# Antibody contacts on an acidic face of a DUF4176 protein

The target, a DUF4176 domain-containing protein from Eubacteriales, presents a site where acidic side chains mingle with a few basic and hydrophobic ones. An antibody Fv must cover the nonpolar patches without burying charges that have no partner. All structures and binding outcomes here are computed predictions, not measurements.

Target sequence: MNRLLPVGSVVMLDLDIKEKVMIIGRLMKMTEEDGTIWDYCGCIIPQGLQNPEQIRLFNHKDIRRLLFVGYQDEEELGYSLALSEEKEKNK

Starting Fv: VH: QVQLKQSGPGLVQPSQSLSITCTVSGFSLTSFYIHWVRQSPGKGLEWLGVISSNGSPLYNTPFTSRLSINKDNSKSQVFFKMNSLQSNDTAIYYCARDKFGTIRLLEYWGQGTLVTVSA VL: DILLTQSPVILSVSPGERVSFSCRASQSIDKSLHWYQQRTNGSPRLLIKYAKKLMDGIPSRFSGSGSGTDFTLSINSVESEDIADYYCQQGDEWPLTFGAGTKLELK

Predicted structure:
């Protein structure tokens, strides 16, 4: 069981397109009938998020390269565990 | 409302270049990918390439030597150019919108541009 | 490249019948399979995304199922407006690929 990456982490989702994506949210539920939950939402950097249409949704398995790990402290570690528990409950 | 409107020539001579402009409205090219797909009797629907929200193109391998996709975000236009057309390039060419490369689905399509290459 | 094999090539049915369209992928694509309808002289129209999510404005008689390599599009009661070609498309990896299509026609 892998913990989700911290908010602020930067990843690449495609090695050919090479866009850098910063994680800005985790366990995202979109307005869909089936209740699909995405591991992450992110935005392309350096542009950042200027409107909701720019949100990129993806799962941990979609990450092809980790470029930067976001800020981690005791609070983040505790929250990350809570997210892992929430993800397991919704399996 | 989202629209993709295509313009460009319909009849092309062999060895000439094809240029199609896809003009978009209802969304920003900085937030979405634009794909190009063609449809022919011989090969059906065939993905040609994509230009990403940040302007990076990716081409299907058979077309890398003769295909160029560019855009102008301020004009909301995507430019498709393919060189050295032959008769088997006769097809309907479409532009289509994708939110970003990890989803890879084509929700909105242009009206298509019929391109006929004389034998 | 991921090959998508659609069967049958042609479906001939009477109005009101239930029909199913098959799409098989050459490798697992999880749920990254999308279905399109194309009527004569029209552009492709996205019907179903992620194997089973019905797009807004698409009649509820359409449904999708499957994951991995085997996928099915179904119409539970065919209407005359459903006469079209139907294509599957995978979005799991580049290049995007499409099935060869299944033509739906009336008997």
């Amino acid at each position: 069981m892998n913990r989700l990456l911290p908010v602020g982490s930067v990843v690449m989702l495609d090695l050919d397109i090479k866009e850098k994506v910063m994680i800005i949210g985790r366990l995202m539920k979109m307005t869909e009938e089936d209740g699909t939950i995405w591991d992450y939402c992110g935005c392309i950097i350096p542009q950042g998020l200027q409107n909701p249409e720019q949100i990129r949704l993806f799962n941990h398995k979609d990450i092809r390269r980790l470029l930067f790990v976001g800020y981690q402290d005791e609070e983040e570690l505790g929250y990350s565990l809570a997210l892992s528990e929430e993800k397991e409950k919704n399996k | 409302q989202v629209q993709l409107k295509q313009s460009g020539p319909g009849l092309v001579q062999p060895s000439q270049s094809l240029s199609i402009t896809c003009t978009v409205s209802g969304f920003s090219l900085t937030s979405f990918y634009i794909h190009w797909v063609r449809q022919s009797p011989g090969k059906g629907l065939e993905w040609l390439g994509v230009i990403s929200s940040n302007g990076s193109p990716l081409y299907n391998t058979p077309f890398t030597s003769r295909l160029s996709i560019n855009k102008d975000n301020s004009k909301s236009q995507v430019f498709f150019k393919m060189n050295s057309l032959q008769s088997n390039d006769t097809a309907i060419y479409y532009c289509a919108r994708d939110k970003f490369g990890t989803i890879r689905l084509l929700e909105y399509w242009g009206q298509g541009t019929l391109v006929t290459v004389s034998a | 490249d991921i090959l998508l094999t659609q069967s049958p090539v042609i479906l001939s049915v009477s109005p009101g019948e239930r029909v199913s369209f098959s799409c098989r992928a050459s490798q697992s694509i999880d749920k990254s399979l999308h279905w399109y309808q194309q009527r004569t002289n029209g552009s492709p129209r996205l019907l179903i995304k992620y194997a089973k999510k019905l797009m807004d404005g698409i009649p509820s008689r359409f449904s999708g199922s499957g994951s991995g390599t085997d996928f099915t599009l179904s119409i539970n009661s065919v209407e005359s407006e459903d006469i079209a070609d139907y294509y599957c498309q995978q979005g799991d990896e580049w290049p995007l690929t499409f099935g060869a299509g299944t033509k739906l026609e009336l008997k």

Numbering is sequential along each chain. Initially, heavy-chain Y33, S53 and N54 hydrogen-bond to target E19, while heavy-chain Y33 and L58 and light-chain W94 cover target I17. Heavy-chain F100 lies against target L57, and light-chain Y50 against target W38. Each candidate is built on, and compared with, the current lead.

## The heavy-chain loops across the site

The first candidate, heavy-chain L58G/K99M with light-chain K53T, ranks about level with the start and is not kept. Glycine gives up the leucine's packing on target D16 and I17, position 99 stays out of contact, and the threonine only grazes target D34. New packing by heavy-chain F100 and I103 on target P52 and R56, respectively, may compensate.

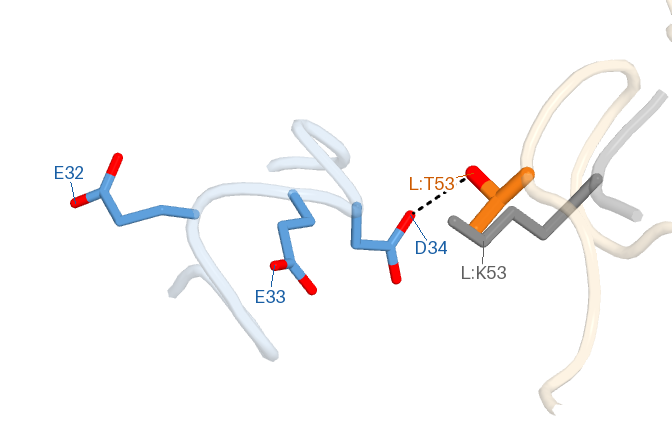
Light-chain K53T beside target E32, E33 and D34, with the old side chain gray, the new one orange and target residues blue. Only one of the repeated predictions is pictured each time, with dashes for its possible hydrogen bonds; the text follows the consensus of the predictions, so the two can differ.

With heavy-chain Y33L/S52M/S56G, predicted affinity is far lower, and the Fv has no reliable placement. Leucine cannot reproduce the tyrosine's hydrogen bond to target E19, and methionine may crowd target I17.

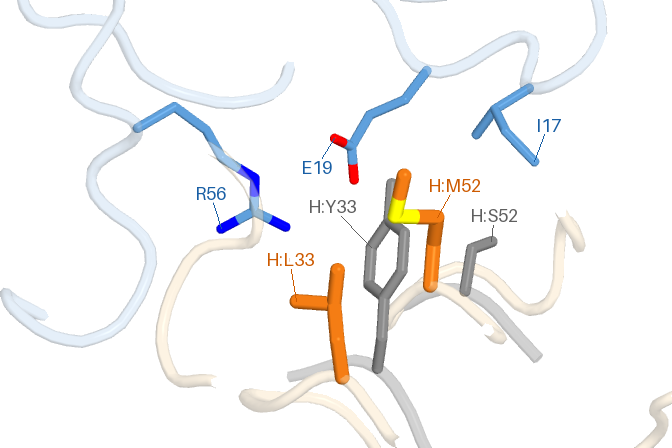
Heavy-chain Y33L/S52M near target I17, E19 and R56.

Heavy-chain S52N/S53R/F100H also ranks far lower, with uncertain docking. The serine at 53 bonded to target E19 and R56; arginine could pair with the first but repel the second. Histidine also offers target L57 a more polar ring.

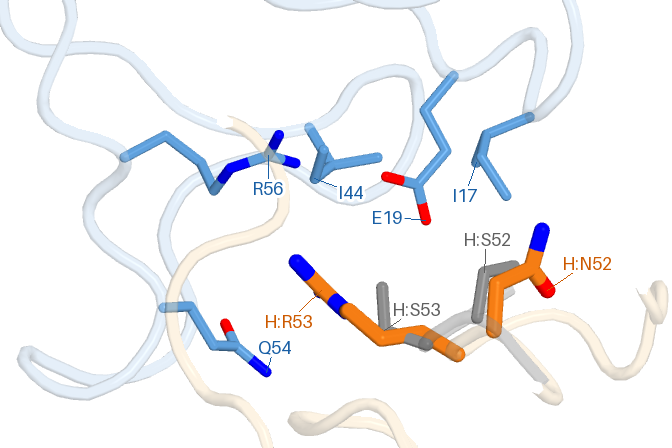
Heavy-chain S52N/S53R with target I17, E19, I44, Q54 and R56.

Heavy-chain T30V/L58I/F100L brings a large predicted loss. These modest-looking edits remove a hydroxyl near target Q54, shift a branch point over I17 and take an aromatic ring off L57. No dependable structure emerges to show which matters.

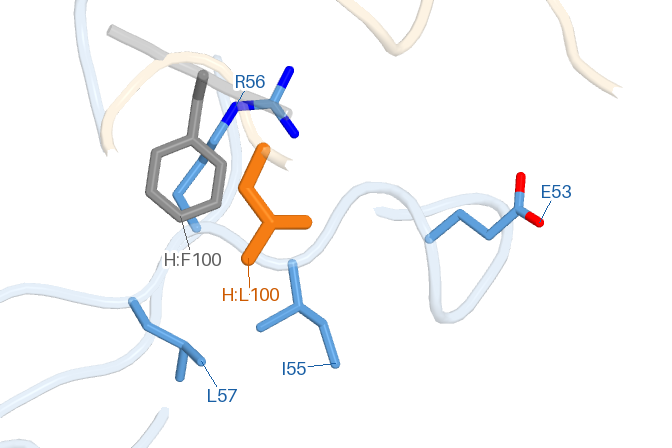
Heavy-chain F100L, overlaid on the earlier design's pose, with target E53, I55, R56 and L57.

## CDR-H2 and its neighbours around target I17 to E19

With heavy-chain S52A/N54D/P57A, the modelled interface improves, and this becomes the current lead. Alanine 52 packs on target I17, which serine only brushed. Heavy-chain S53 adds a backbone hydrogen bond to target E19, and heavy-chain S56 bonds to the backbone of target K18. Removing the proline may let the loop settle, apparently outweighing the like charges of the new aspartate and target E19, though no edit is isolated.

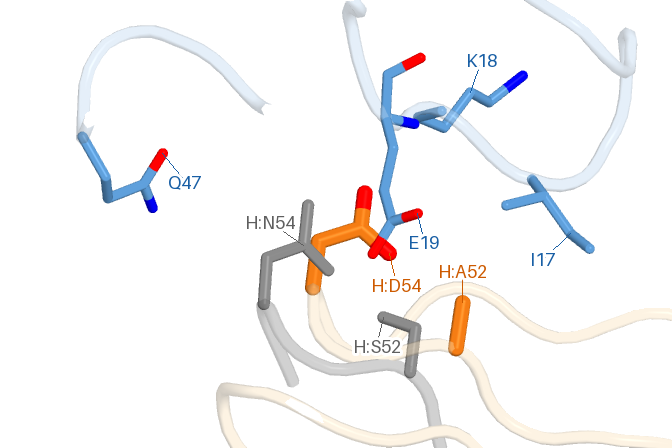
Heavy-chain S52A/N54D beside target I17, K18, E19 and Q47.

Heavy-chain S53N/S56W with light-chain K53R is far inferior by the score, and its binding mode is unresolved. Both serines were hydrogen-bonding, to target E19 and K18 respectively, and larger residues probably disturb that close fit.

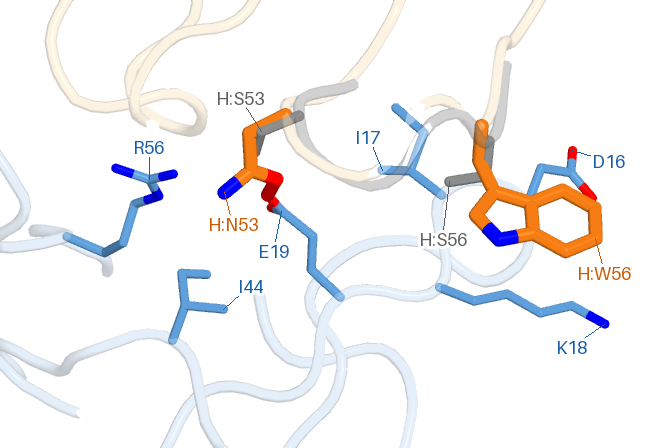
Heavy-chain S53N/S56W near target D16 to E19, I44 and R56.

Predicted affinity is much lower for heavy-chain D54K/L58F with light-chain K49H. Lysine would seem to complement target E19, but target K18 is adjacent, and phenylalanine adds bulk over D16 and I17. Without a credible placement, the cause stays open.

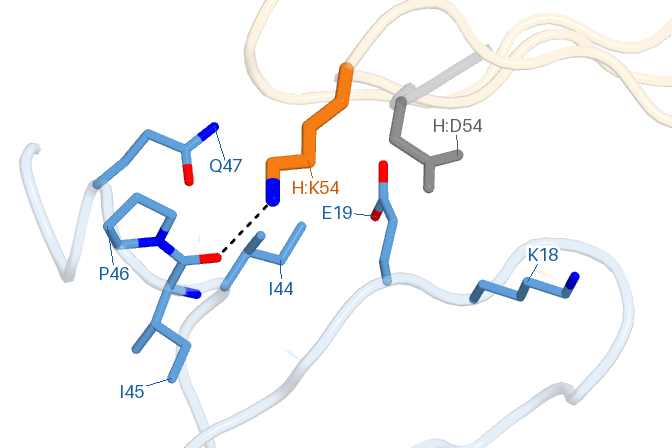
Heavy-chain D54K with target K18, E19, I44 and Q47.

Heavy-chain D54W/K99W with light-chain Y50N gives another large predicted loss and no settled complex. Tryptophan may be too bulky beside target E19, while asparagine removes the ring that lay on target W38.

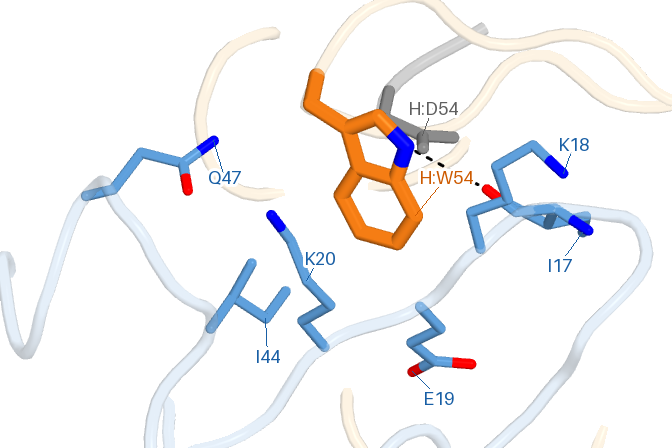
Heavy-chain D54W near target I17 to K20, I44 and Q47.

Heavy-chain Y33H/D54V/L58I ranks lower, and the Fv shifts. Isoleucine still covers target D16 and I17, and valine removes the like-charge pairing with E19, but histidine loses the tyrosine's packing and hydrogen bond. The backbone-mediated bonds to target K18 and E19 and a salt bridge from light-chain D92 to target K61 also go. New contacts, including a salt bridge from heavy-chain R104 to target D14, evidently fall short.

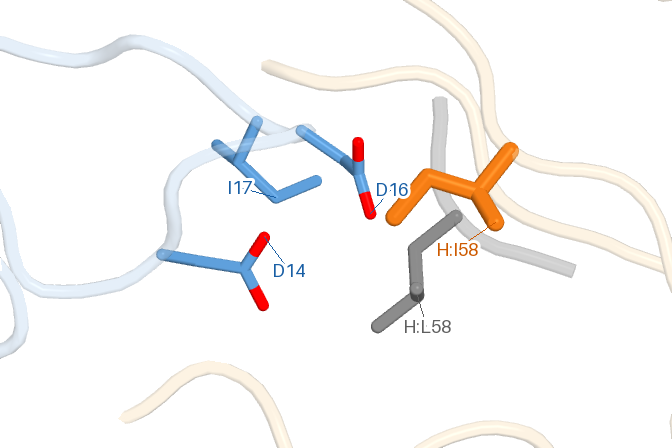
Heavy-chain L58I against target D14, D16 and I17.

For heavy-chain A52W/D54L/I103Y, the modelled interface deteriorates sharply, leaving the orientation in doubt. Tryptophan probably cannot fit where alanine met target I17, and leucine offers no polar partner near K18 and E19.

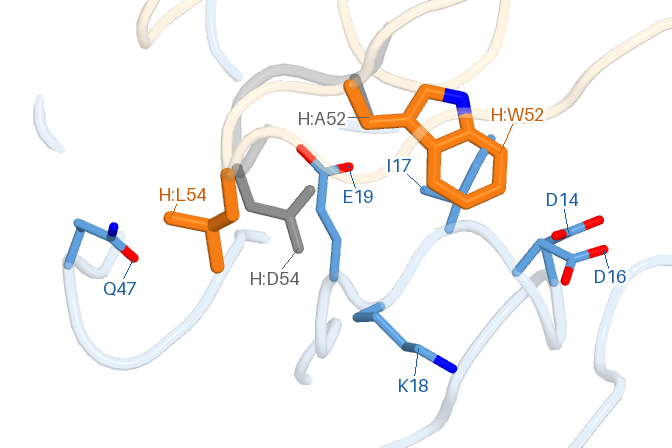
Heavy-chain A52W/D54L, overlaid on the earlier design's pose, near target D14, D16 to E19 and Q47.

## Where heavy-chain and light-chain loops share the site

Heavy-chain S53Y with light-chain Y50R/K53R is inferior by the score. Light-chain R50 still packs on target W38, and R53 gains a salt bridge to target E33. However, the new tyrosine trades serine's hydrogen bonds to target E19 for packing on E19 and I44, and heavy-chain Y33 and S56 lose their respective contacts with target I17 and the K18 backbone. That disruption plausibly outweighs the added charge pair.

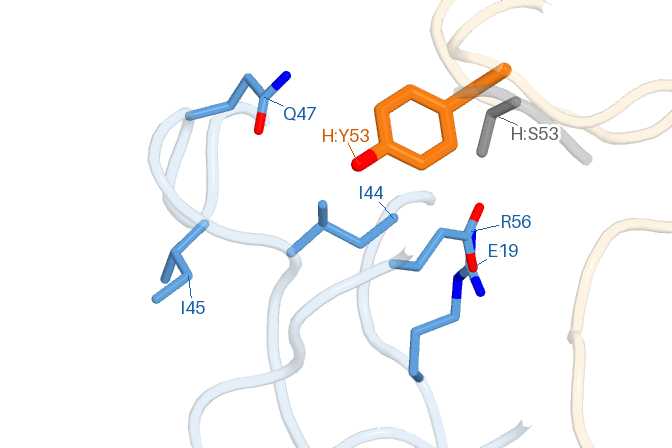
Heavy-chain S53Y with target E19, I44, I45, Q47 and R56.

Heavy-chain Y33F/A52Y with light-chain Y50W ranks far lower and docks unreliably. Phenylalanine lacks the hydroxyl for target E19, while the other edits add bulk against target I17 and W38, so the hydroxyl alone cannot be blamed.

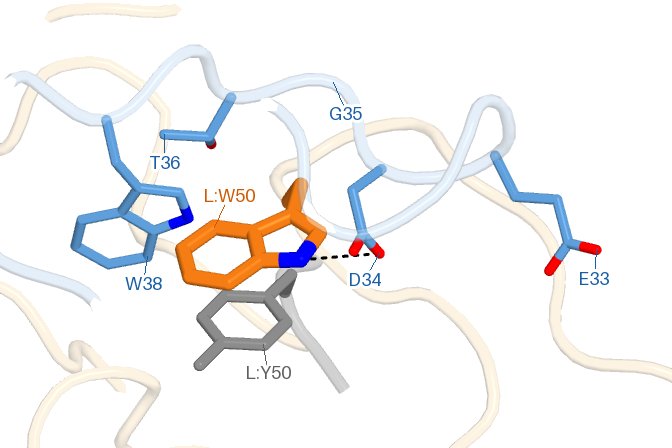
Light-chain Y50W beside target E33 to T36 and W38.

A large predicted loss follows heavy-chain S31Q/S56R/L58D, again without a trustworthy structure. Arginine replaces the serine bonded to target K18, setting like charges together, and aspartate puts an acid near target D16.

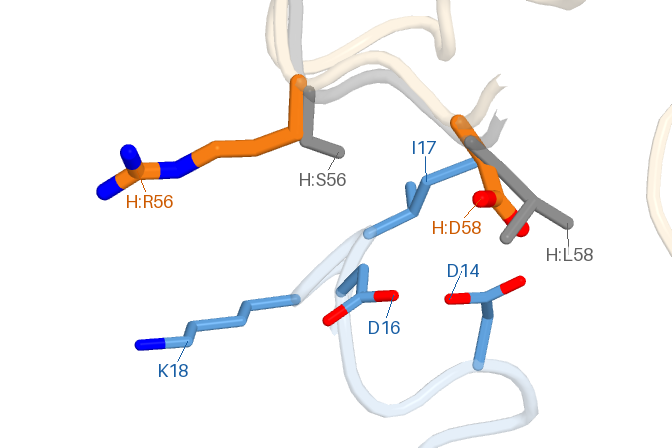
Heavy-chain S56R/L58D near target D14, D16, I17 and K18.

## CDR-H3 and the light-chain edge

Predicted affinity is higher with heavy-chain K99M/F100W and light-chain D30G, making this the current lead. Phenylalanine had only skimmed target E53, I55 and R56 in the previous lead, whereas tryptophan reaches target M30. The other edited positions make no steady contact, so the larger ring is the likeliest, though unproven, contributor. Heavy-chain S31 and light-chain K53 also engage target E53 and E33, respectively, while heavy-chain S53 loses its backbone bond to target E19.

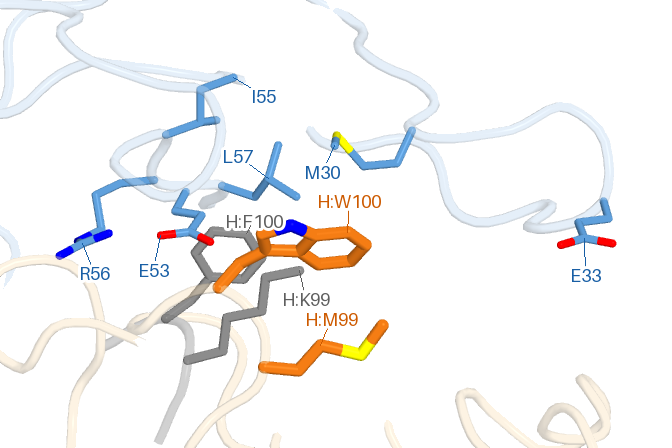
Heavy-chain K99M/F100W with target M30, E33, E53 and I55 to L57.

Heavy-chain D98I/T102N with light-chain K53T yields a predicted gain and is carried forward. The edited residues themselves do not explain it: position 98 stays out of contact, 102 gives up target R56 and L57, and light-chain 53 loses its bond to target E33. Heavy-chain I103 also leaves target W38. Instead, heavy-chain G101 pairs backbone to backbone with target L57, heavy-chain T30 bonds to target Q54, and heavy-chain D54 packs on target K18, suggesting that the loops reseat.

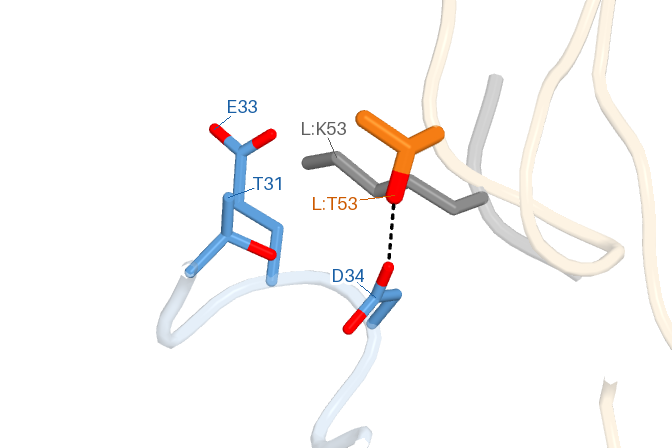
Light-chain K53T near target T31, E33 and D34.

Heavy-chain A52S/M99E with light-chain T53K leaves the ranking essentially unchanged, so the current lead stands. Serine, like alanine by now, only brushes target I17, and neither new charge finds a steady partner. Contacts elsewhere with target D34, E53 and Q54 lapse without evident cost.

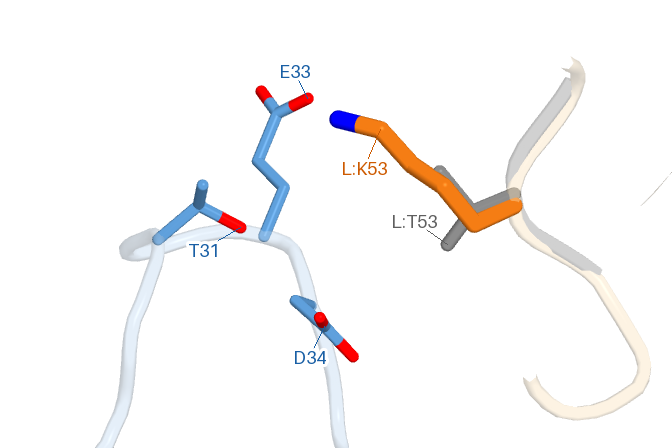
Light-chain T53K near target T31, E33 and D34.

## CDR-H1 between target E19 and E53

Heavy-chain F32R/Y33N with light-chain K31Y is far inferior by the score. Arginine turns packing on target E53 into a salt bridge, but asparagine loses the tyrosine's hold on I17 and E19, the probable main cost. The light-chain tyrosine merely grazes target T36. Contacts with target E19 and P52 appear elsewhere, while heavy-chain T30 releases target Q54 and W100 leaves target E53.

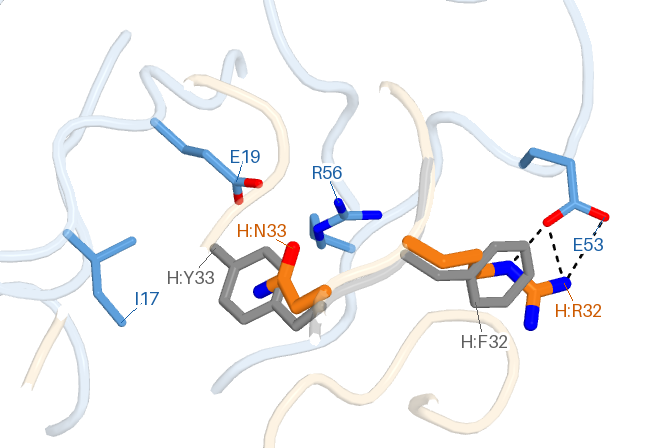
Heavy-chain F32R/Y33N with target I17, E19, E53 and R56.

With heavy-chain Y33R/S56V/A57L, predicted affinity is far lower and no convincing complex forms. Arginine could pair with target E19 but lacks the ring that covered I17, and valine removes the hydroxyl next to the K18 backbone.

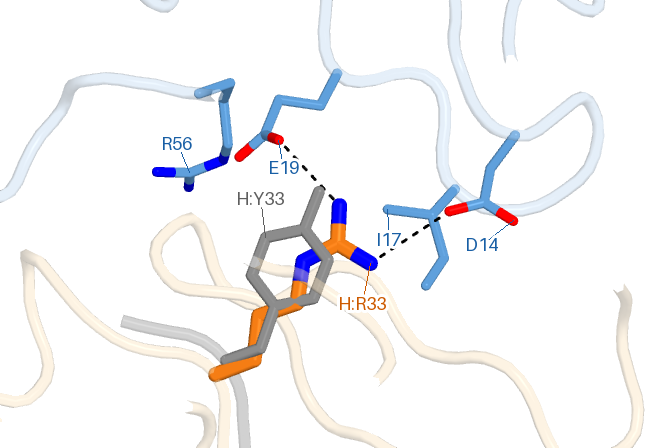
Heavy-chain Y33R near target D14, I17, E19 and R56.

## The complete interface

The best design carries heavy-chain S52A/N54D/P57A/D98I/K99M/F100W/T102N and light-chain D30G/K53T. It ranks far above the start, with a confidently predicted interface.

Final Fv: VH: QVQLKQSGPGLVQPSQSLSITCTVSGFSLTSFYIHWVRQSPGKGLEWLGVIASDGSALYNTPFTSRLSINKDNSKSQVFFKMNSLQSNDTAIYYCARIMWGNIRLLEYWGQGTLVTVSA VL: DILLTQSPVILSVSPGERVSFSCRASQSIGKSLHWYQQRTNGSPRLLIKYAKTLMDGIPSRFSGSGSGTDFTLSINSVESEDIADYYCQQGDEWPLTFGAGTKLELK

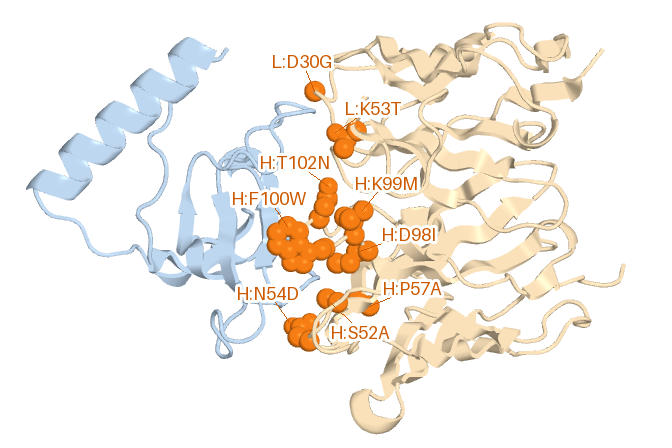
The final complex, with the target pale blue, the binder pale orange and side chains that differ from the start as orange spheres.

The predictions favor tyrosine at heavy-chain 33, covering target I17 while hydrogen-bonding to E19; every candidate replacing it ranks lower, although always with other edits. They also favor a compact CDR-H2: alanine or serine at 52, serine at 53 for target R56, aspartate at 54 against target K18 and E19, and serine at 56 for the K18 backbone. Heavy-chain L58 adds packing, though a glycine variant holds level.

Across the site, the favored arrangement has tryptophan at heavy-chain 100 over target M30, E53 and I55, with G101 pairing to the target L57 backbone. Heavy-chain T30, S31 and F32 hold target N51, E53, Q54 and R56. Light-chain Y50 and W94 supply rings for target W38 and I17, while light-chain D92 and heavy-chain R104 form salt bridges with target K61 and D62, respectively. Heavy-chain 99 and light-chain 53 appear more permissive.

The predictions argue against bulk at heavy-chain 52, 53, 54 and 56, against shrinking the ring at 100, and against gaining a peripheral salt bridge at the expense of the close fit around target I17 to E19.